Designing a minibinder for a YhcH/YjgK/YiaL family protein

The target is a bacterial protein of the YhcH/YjgK/YiaL family, and the binder is a helical minibinder of 65 residues.

Target sequence: MIIDKLKNASFYYGISEKIATALKYLEKTDLSEFQNGKYEIEGDDIFVIVQDYHTKPVSEGKFEAHRKYIDIQYIIKGVEKMGYTYVHNLKPSTEYDEEKDIIFLEGDGDFVTVEKGFFTIFATEDAHMPGIESKTSEYVKKAVVKIKV

Starting binder: GEEEIYEELLRIADAFRDYLRNNGLPETEESFARAEEAAKAKAPEDPELIEQVAQSFEIMLEYPQ

Folding the sequences together gives this model.
Amino acid sequence: MIIDKLKNASFYYGISEKIATALKYLEKTDLSEFQNGKYEIEGDDIFVIVQDYHTKPVSEGKFEAHRKYIDIQYIIKGVEKMGYTYVHNLKPSTEYDEEKDIIFLEGDGDFVTVEKGFFTIFATEDAHMPGIESKTSEYVKKAVVKIKV
Amino acid sequence: GEEEIYEELLRIADAFRDYLRNNGLPETEESFARAEEAAKAKAPEDPELIEQVAQSFEIMLEYPQ
């Protein structure tokens, strides 16, 4: 799992060409003006979901993991807490959904605060619980870049 | 400005959640569509923000994070 400022994105270009492409897209594109929806960067190999929501209590959060795609989650506006743990520390609570590339899991993890201008990278073994409030529900606009493994 | 718009989006989103809770409705496309119609009927002065909130819930149903 990675968390850093988008200003430092070049430190991570060496991980893979697809991750570099995704980070460069985020650096070059003002997503704050985009409507919610899916936007292709490189077909089904790299695409971004622009979405917004209000953060929620941790009691309403669910850990999730993906098998086909890596996440880069970039905070365009607002702030949220994201839970993280190694996926095998958790017990699956649903079957893997092949169509949505998601499994939900139960257990505990650690939380980090992610604010405007920061991104996280969650690989397939990184279970994560996004969208969690710090104190009260707040508006968040986010880009989730999906990168095919 | 922008902060007033984000505060209004929060109030509309809370109204959607309250509507679902008060009517015993699950979080589905149908339920959010009903919440959207109710919000527009009750206070239609800013239908674009109500529509934006509805789209936000629909995108979250289609693309969990």

The site spans several strands and adjoining loops. The binder's first helix lies against the target's H54, K77 and Y139, its third helix meets N36, Q51, D52 and Y53, and its tail runs past K38 and I49 toward K142. All structures and binding effects here come from computation, not measurement. Each step alters the baseline, the best design so far.

1. I59D and M60Y change the binder's third helix, where I59 skims the target's strands around I49 and M60 rests on target Q51 and Y53. Is predicted binding up, down or flat? Sharply down. No reliable pose emerges. A partly buried charge or an oversized ring could be responsible, but the pair cannot be separated.

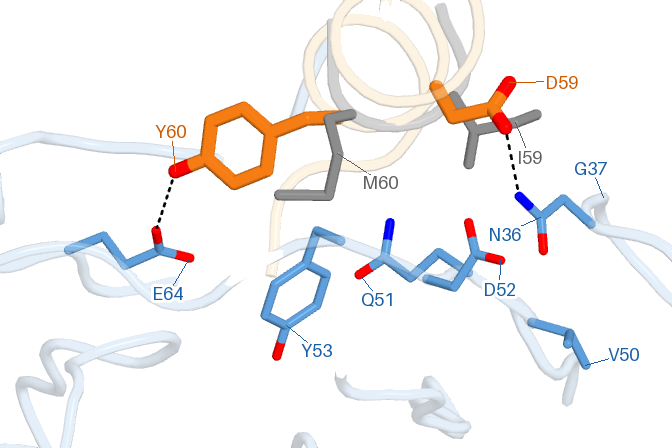
I59D and M60Y near target N36, Q51 and Y53, with old side chains gray, new ones orange and target residues blue. Here and below, any dashes link polar atoms that lie close in one sampled model; only those that persist from model to model count as bonds in the text.

2. L9G removes a leucine lying on target Y139, and S56Q lengthens a serine that hydrogen-bonds to target N36 and D52. Does this variant enhance predicted binding? No, it is essentially unaltered. The glutamine keeps the bond to D52 and reaches Y53, while the glycine only grazes H54. Binder R17 and R21 gain salt bridges with target E60, but binder E3 loses its bridge to target K77, so gains and losses may cancel.

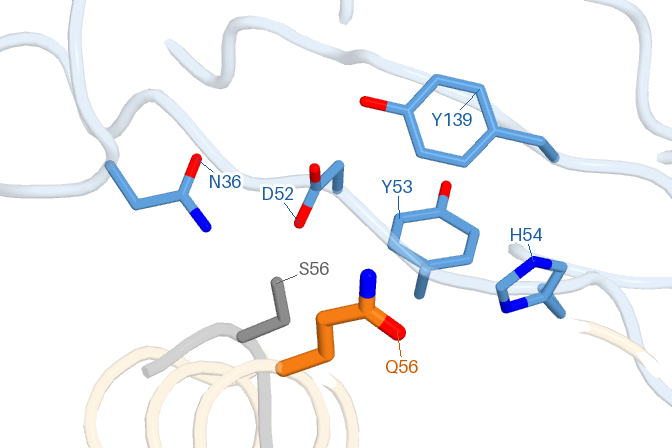
S56Q with target N36, D52 and Y53.

3. E3S removes that salt bridge to target K77, and Y6F takes the hydroxyl off a ring lying against target K77 and Y139. How does predicted affinity compare with the baseline's? It matches closely. The serine makes no lasting contact, while F6 keeps the packing and hydrogen-bonds to target H54 through the backbone. Neither the bridge nor the hydroxyl seems essential.

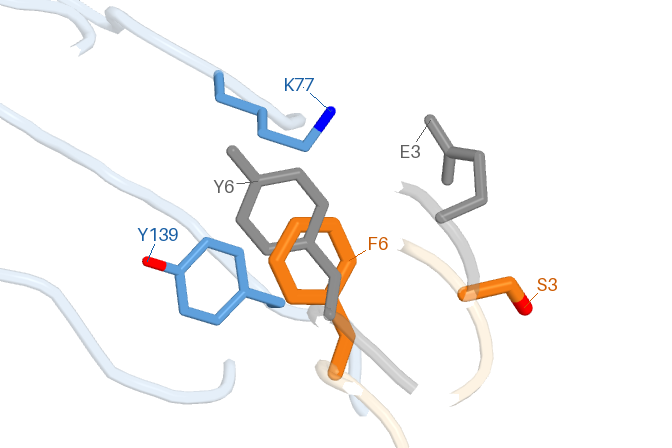
E3S and Y6F with target K77 and Y139.

4. S56F puts a phenyl ring in place of the serine bonded to target N36 and D52. Where does predicted binding go: up, down or nowhere? Down, and the model cannot place the binder with confidence. The ring is bulky and cannot donate a conventional hydrogen bond, which probably makes it a poor neighbor for the D52 carboxylate.

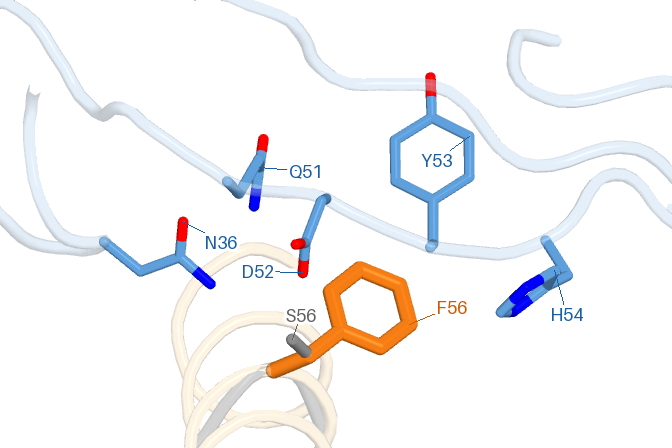
S56F overlaid on the baseline's pose, near target N36 and D52.

5. I59F enlarges the isoleucine that skims target N36, G37, I49, V50 and Q51. Is binding predicted to improve? No, it stays about level. The ring settles onto N36, G37, I49 and Q51, and binder Y63 gains a backbone hydrogen bond with Q51. Those gains may be offset because binder E3 and P64 lose hold of target K77 and K100, respectively.

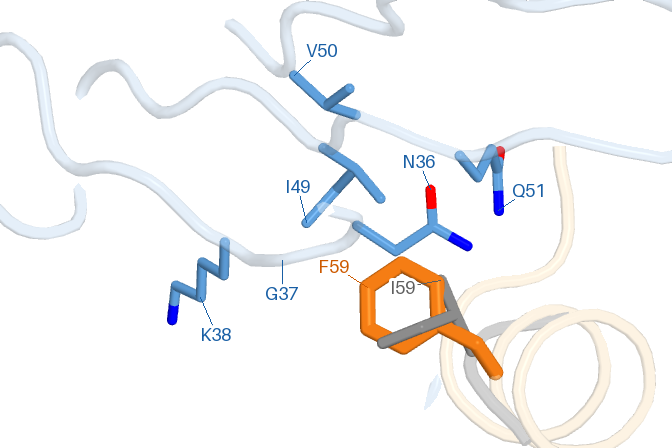
I59F with target N36, G37, I49 and Q51.

6. E62P replaces a glutamate that brushes target K100, and Y63L replaces a tyrosine lying on target K38 and I49. How does the pair compare with the baseline in modelled affinity? It falls far short, with no dependable pose. Proline may distort the end of the helix, and leucine lacks the tyrosine's flat face; either could be the cause.

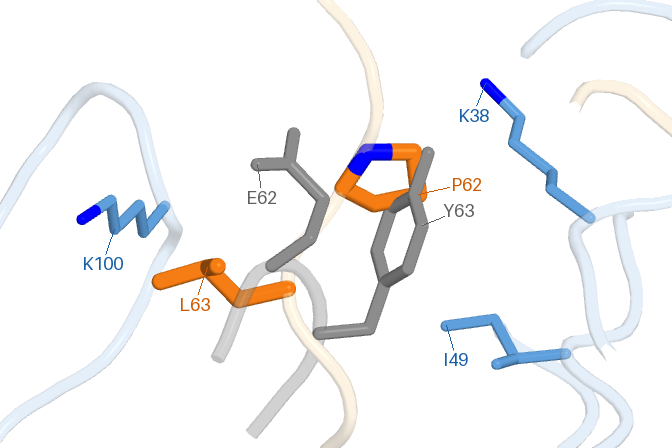
E62P and Y63L with target K38, I49 and K100.

7. Y63R changes only the tyrosine on target K38 and I49. Is computed binding up, down or flat? Far down, with no convincing placement. Arginine brings positive charge beside a lysine and gives up a ring suited to nonpolar packing, so the tyrosine looks important in its own right.

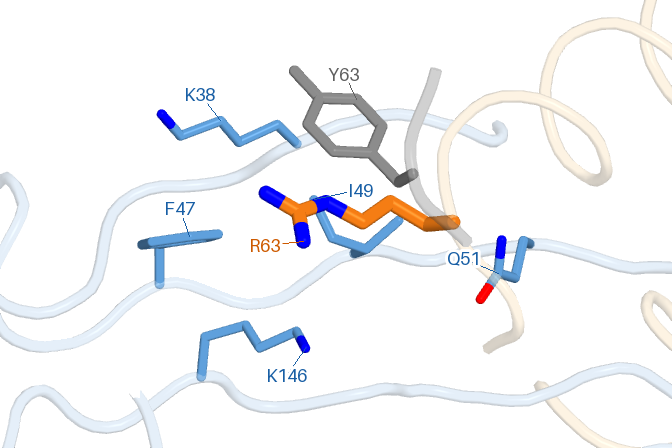
Y63R overlaid on the baseline's pose, near target K38, I49 and K146.

8. E62S shortens the glutamate at the fringe of target K100. Does it enhance predicted binding? No, binding is much the same. The serine finds no regular partner, which suggests this side chain contributes little to the interface.

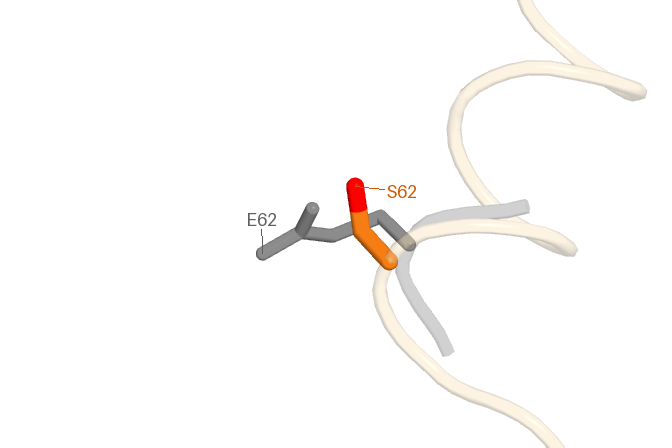
E62S, with no target residue near enough to draw.

9. S56D puts an acid where serine bonds to target N36 and D52, and I59A trims the isoleucine beside the target's strands. How does expected affinity stand against the baseline? Far below it, and no trustworthy pose is found. Repulsion from D52 is a plausible cause, though the smaller side chain at 59 may contribute.

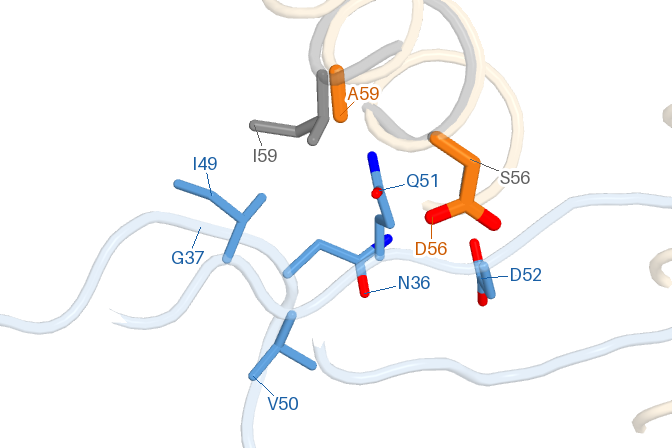
S56D and I59A overlaid on the baseline's pose, near target N36, I49 and D52.

10. Y6E replaces the ring against target K77 and Y139, and S56R replaces the serine bonded to target N36 and D52. Is predicted binding up, down or flat? Up, and both changes enter the baseline. R56 forms a salt bridge with D52, while E6 hydrogen-bonds to target H54 and still lies on Y139. Binder E3 loses its bridge, and M60 eases off target Q51. Pairing opposite charges at D52 is an appealing explanation, but neither change is tested alone.

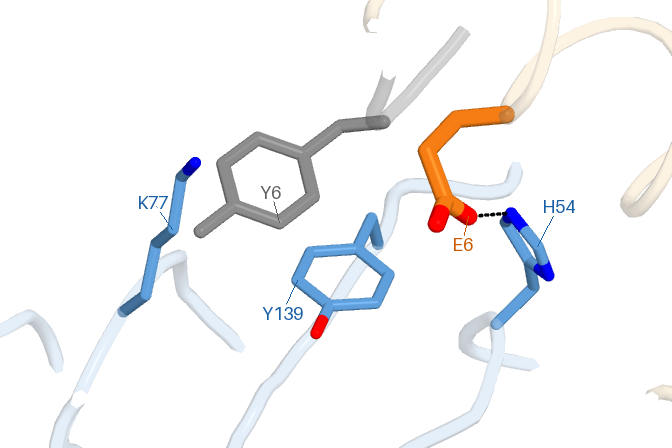
Y6E with target H54, K77 and Y139.

11. E6D shortens the glutamate touching target H54 and Y139, and R56Y replaces the arginine paired with target D52. Does this strengthen modelled binding? No, it weakens it greatly, leaving the pose uncertain. Tyrosine cannot make the salt bridge and recalls the ring of step 4, although the aspartate's shorter reach may also matter.

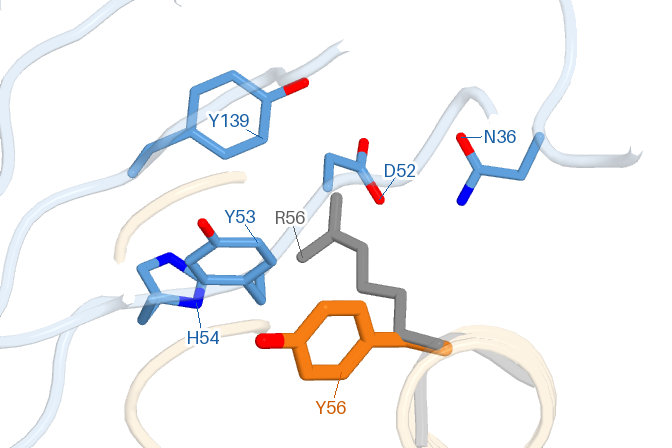
R56Y overlaid on the baseline's pose, near target N36, D52 and Y53.

12. L61K changes a leucine that makes only glancing contact with target K100. How does its predicted affinity compare with the baseline's? It falls far short, with no settled pose. So light a contact does not explain the loss. The lysine might repel K100, or the leucine might support the binder's own fold.

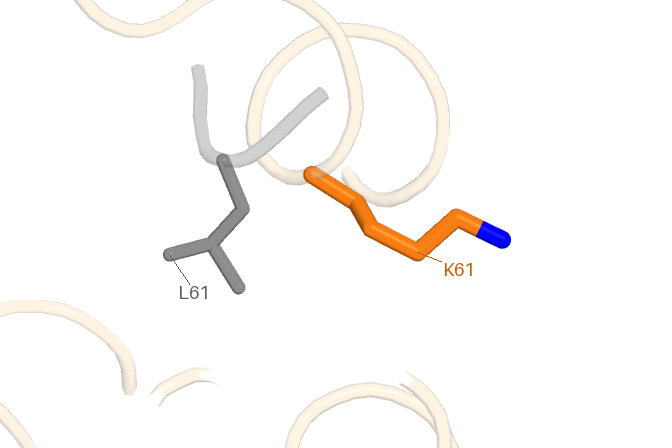
L61K, with no target residue within drawing range.

13. L10T replaces a leucine resting on target H54 and S137, and Y63W enlarges the ring on target K38 and I49. Does computed binding rise, fall or hold? It falls steeply, and the binder has no reliable placement. Even another aromatic may fit poorly at 63, but threonine, which tends to weaken helices, could share the blame.

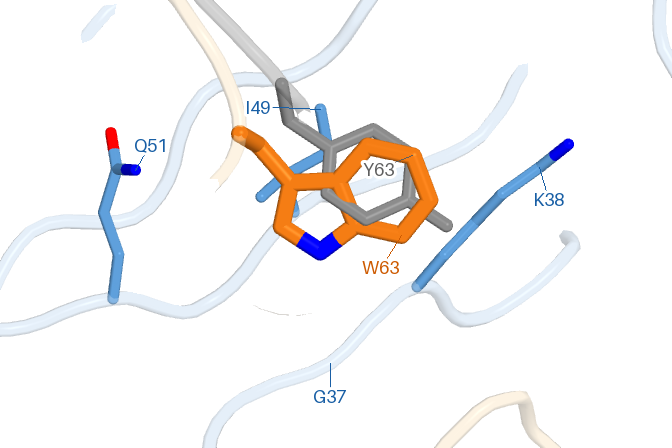
Y63W with target K38, I49 and Q51.

14. E6F puts a ring in place of the glutamate at target H54 and Y139, while Y63L removes the ring from target K38 and I49. Is predicted binding enhanced? No, it is greatly reduced, without a credible pose. Since F6 is tolerated in step 3 and L63 also features in the loss at step 6, suspicion falls mainly on Y63L.

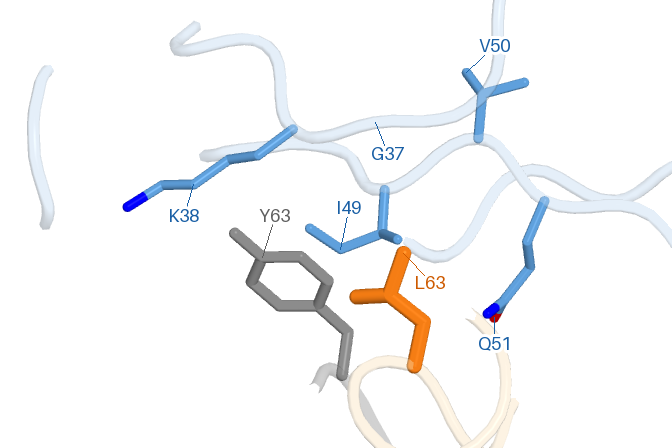
Y63L overlaid on the baseline's pose, near target K38, I49 and Q51.

15. L10G strips away the side chain on target H54 and S137, and I59F enlarges an isoleucine now resting on target N36. How does modelled affinity compare with the baseline's? It is higher, and both changes carry forward. F59 covers target N36, G37, I49 and Q51. G10 only grazes target H54 and binder E6 loses a hydrogen bond there, but binder R17 now bonds to the H54 backbone and lies against target K56 and E60. Because I59F alone is neutral in step 5, the gain may need the room glycine leaves, the changes from step 10, or both.

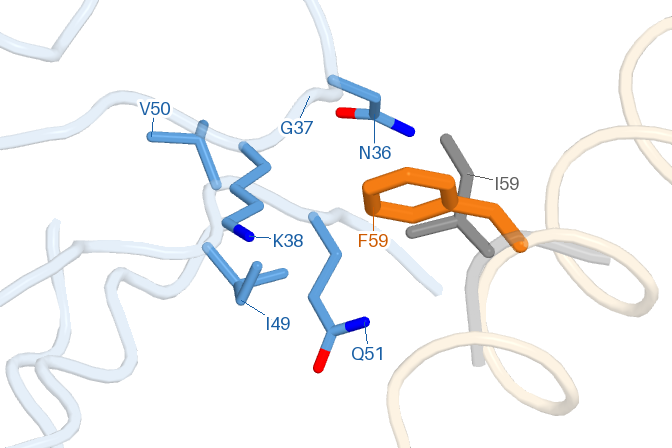
I59F with target N36, G37, I49 and Q51.

16. D14N removes the charge from an aspartate just within reach of target S137. Is predicted binding up, down or flat? Flat, so the baseline stays. The asparagine is equally peripheral, and a new hydrogen bond from binder R17 to the backbone of target T55 brings no evident benefit.

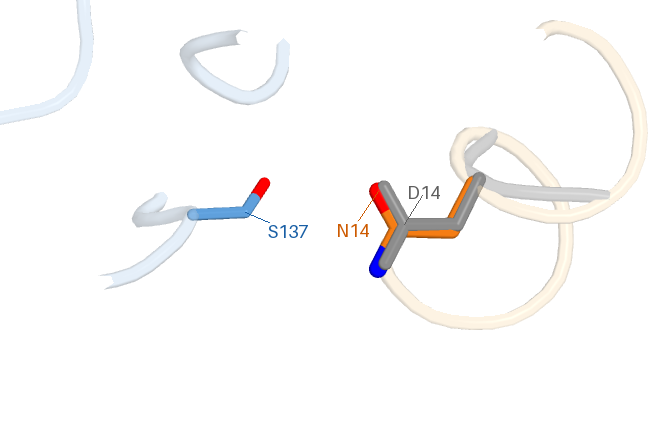
D14N with target S137.

17. L9G removes a leucine that by now only brushes target H54. Does it enhance predicted binding? Yes, and it joins the baseline. The glycine's own contact remains faint, but binder E2 gains a hydrogen bond to target Y139 and a salt bridge with K141, while binder E6 loses its backbone bond to H54. The first helix probably reseats itself. The same change gives no net gain alongside S56Q in step 2, so its value seems to depend on the surrounding sequence.

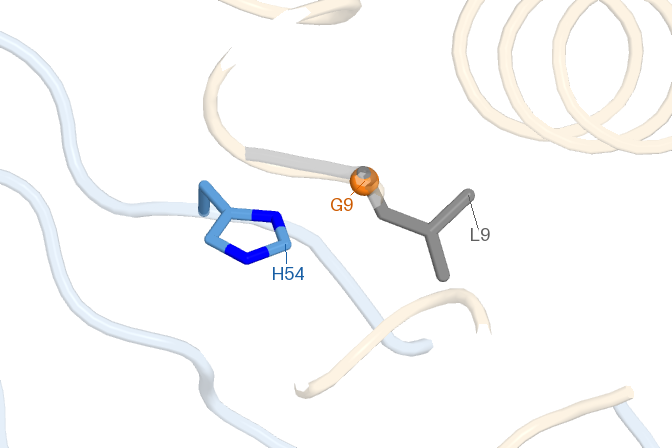
L9G with target H54.

The best design carries Y6E, L9G, L10G, S56R and I59F. It has a confidently modelled interface and is predicted to bind far better than the starting binder.

Final binder: GEEEIEEEGGRIADAFRDYLRNNGLPETEESFARAEEAAKAKAPEDPELIEQVAQRFEFMLEYPQ

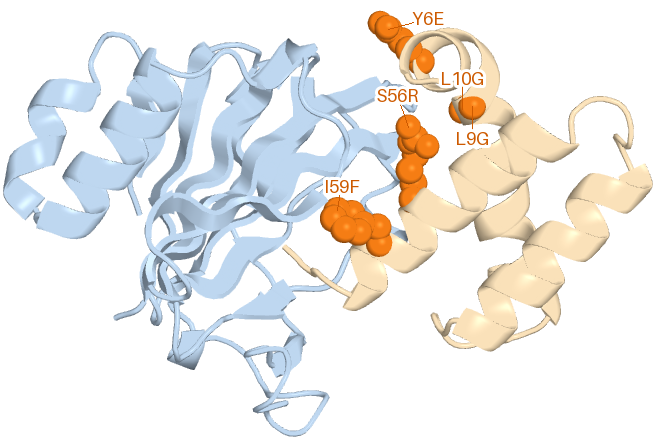
The final complex, with the target pale blue, the binder pale orange and side chains that differ from the start as orange spheres.

What does this target want? Along the binder's third helix and tail, the predictions favor a hydrogen-bond donor at 56, with arginine facing target D52 in the best design, and nonpolar side chains at 59 and 60, where phenylalanine and methionine cover the strands around target Q51. They favor keeping L61, and Y63 against target K38 and I49. The binder's Q65, never varied, hydrogen-bonds to target Q51 and K142 and makes backbone bonds with target E64, H66, Q73 and H128.

Along the first helix, the predictions favor glycines at 9 and 10 near target H54, at least in this sequence. Complementary charges flank them: binder E2 and E6 pair with target K141 and K77, and binder R17 and R21 with target E60. Positions 3, 14 and 62 tolerate small polar side chains.

The predictions argue against phenylalanine at 56, lysine at 61 and arginine at 63. Tyrosine or aspartate at 56, aspartate or alanine at 59, and leucine or tryptophan at 63 also warrant caution, though those appear only in paired changes.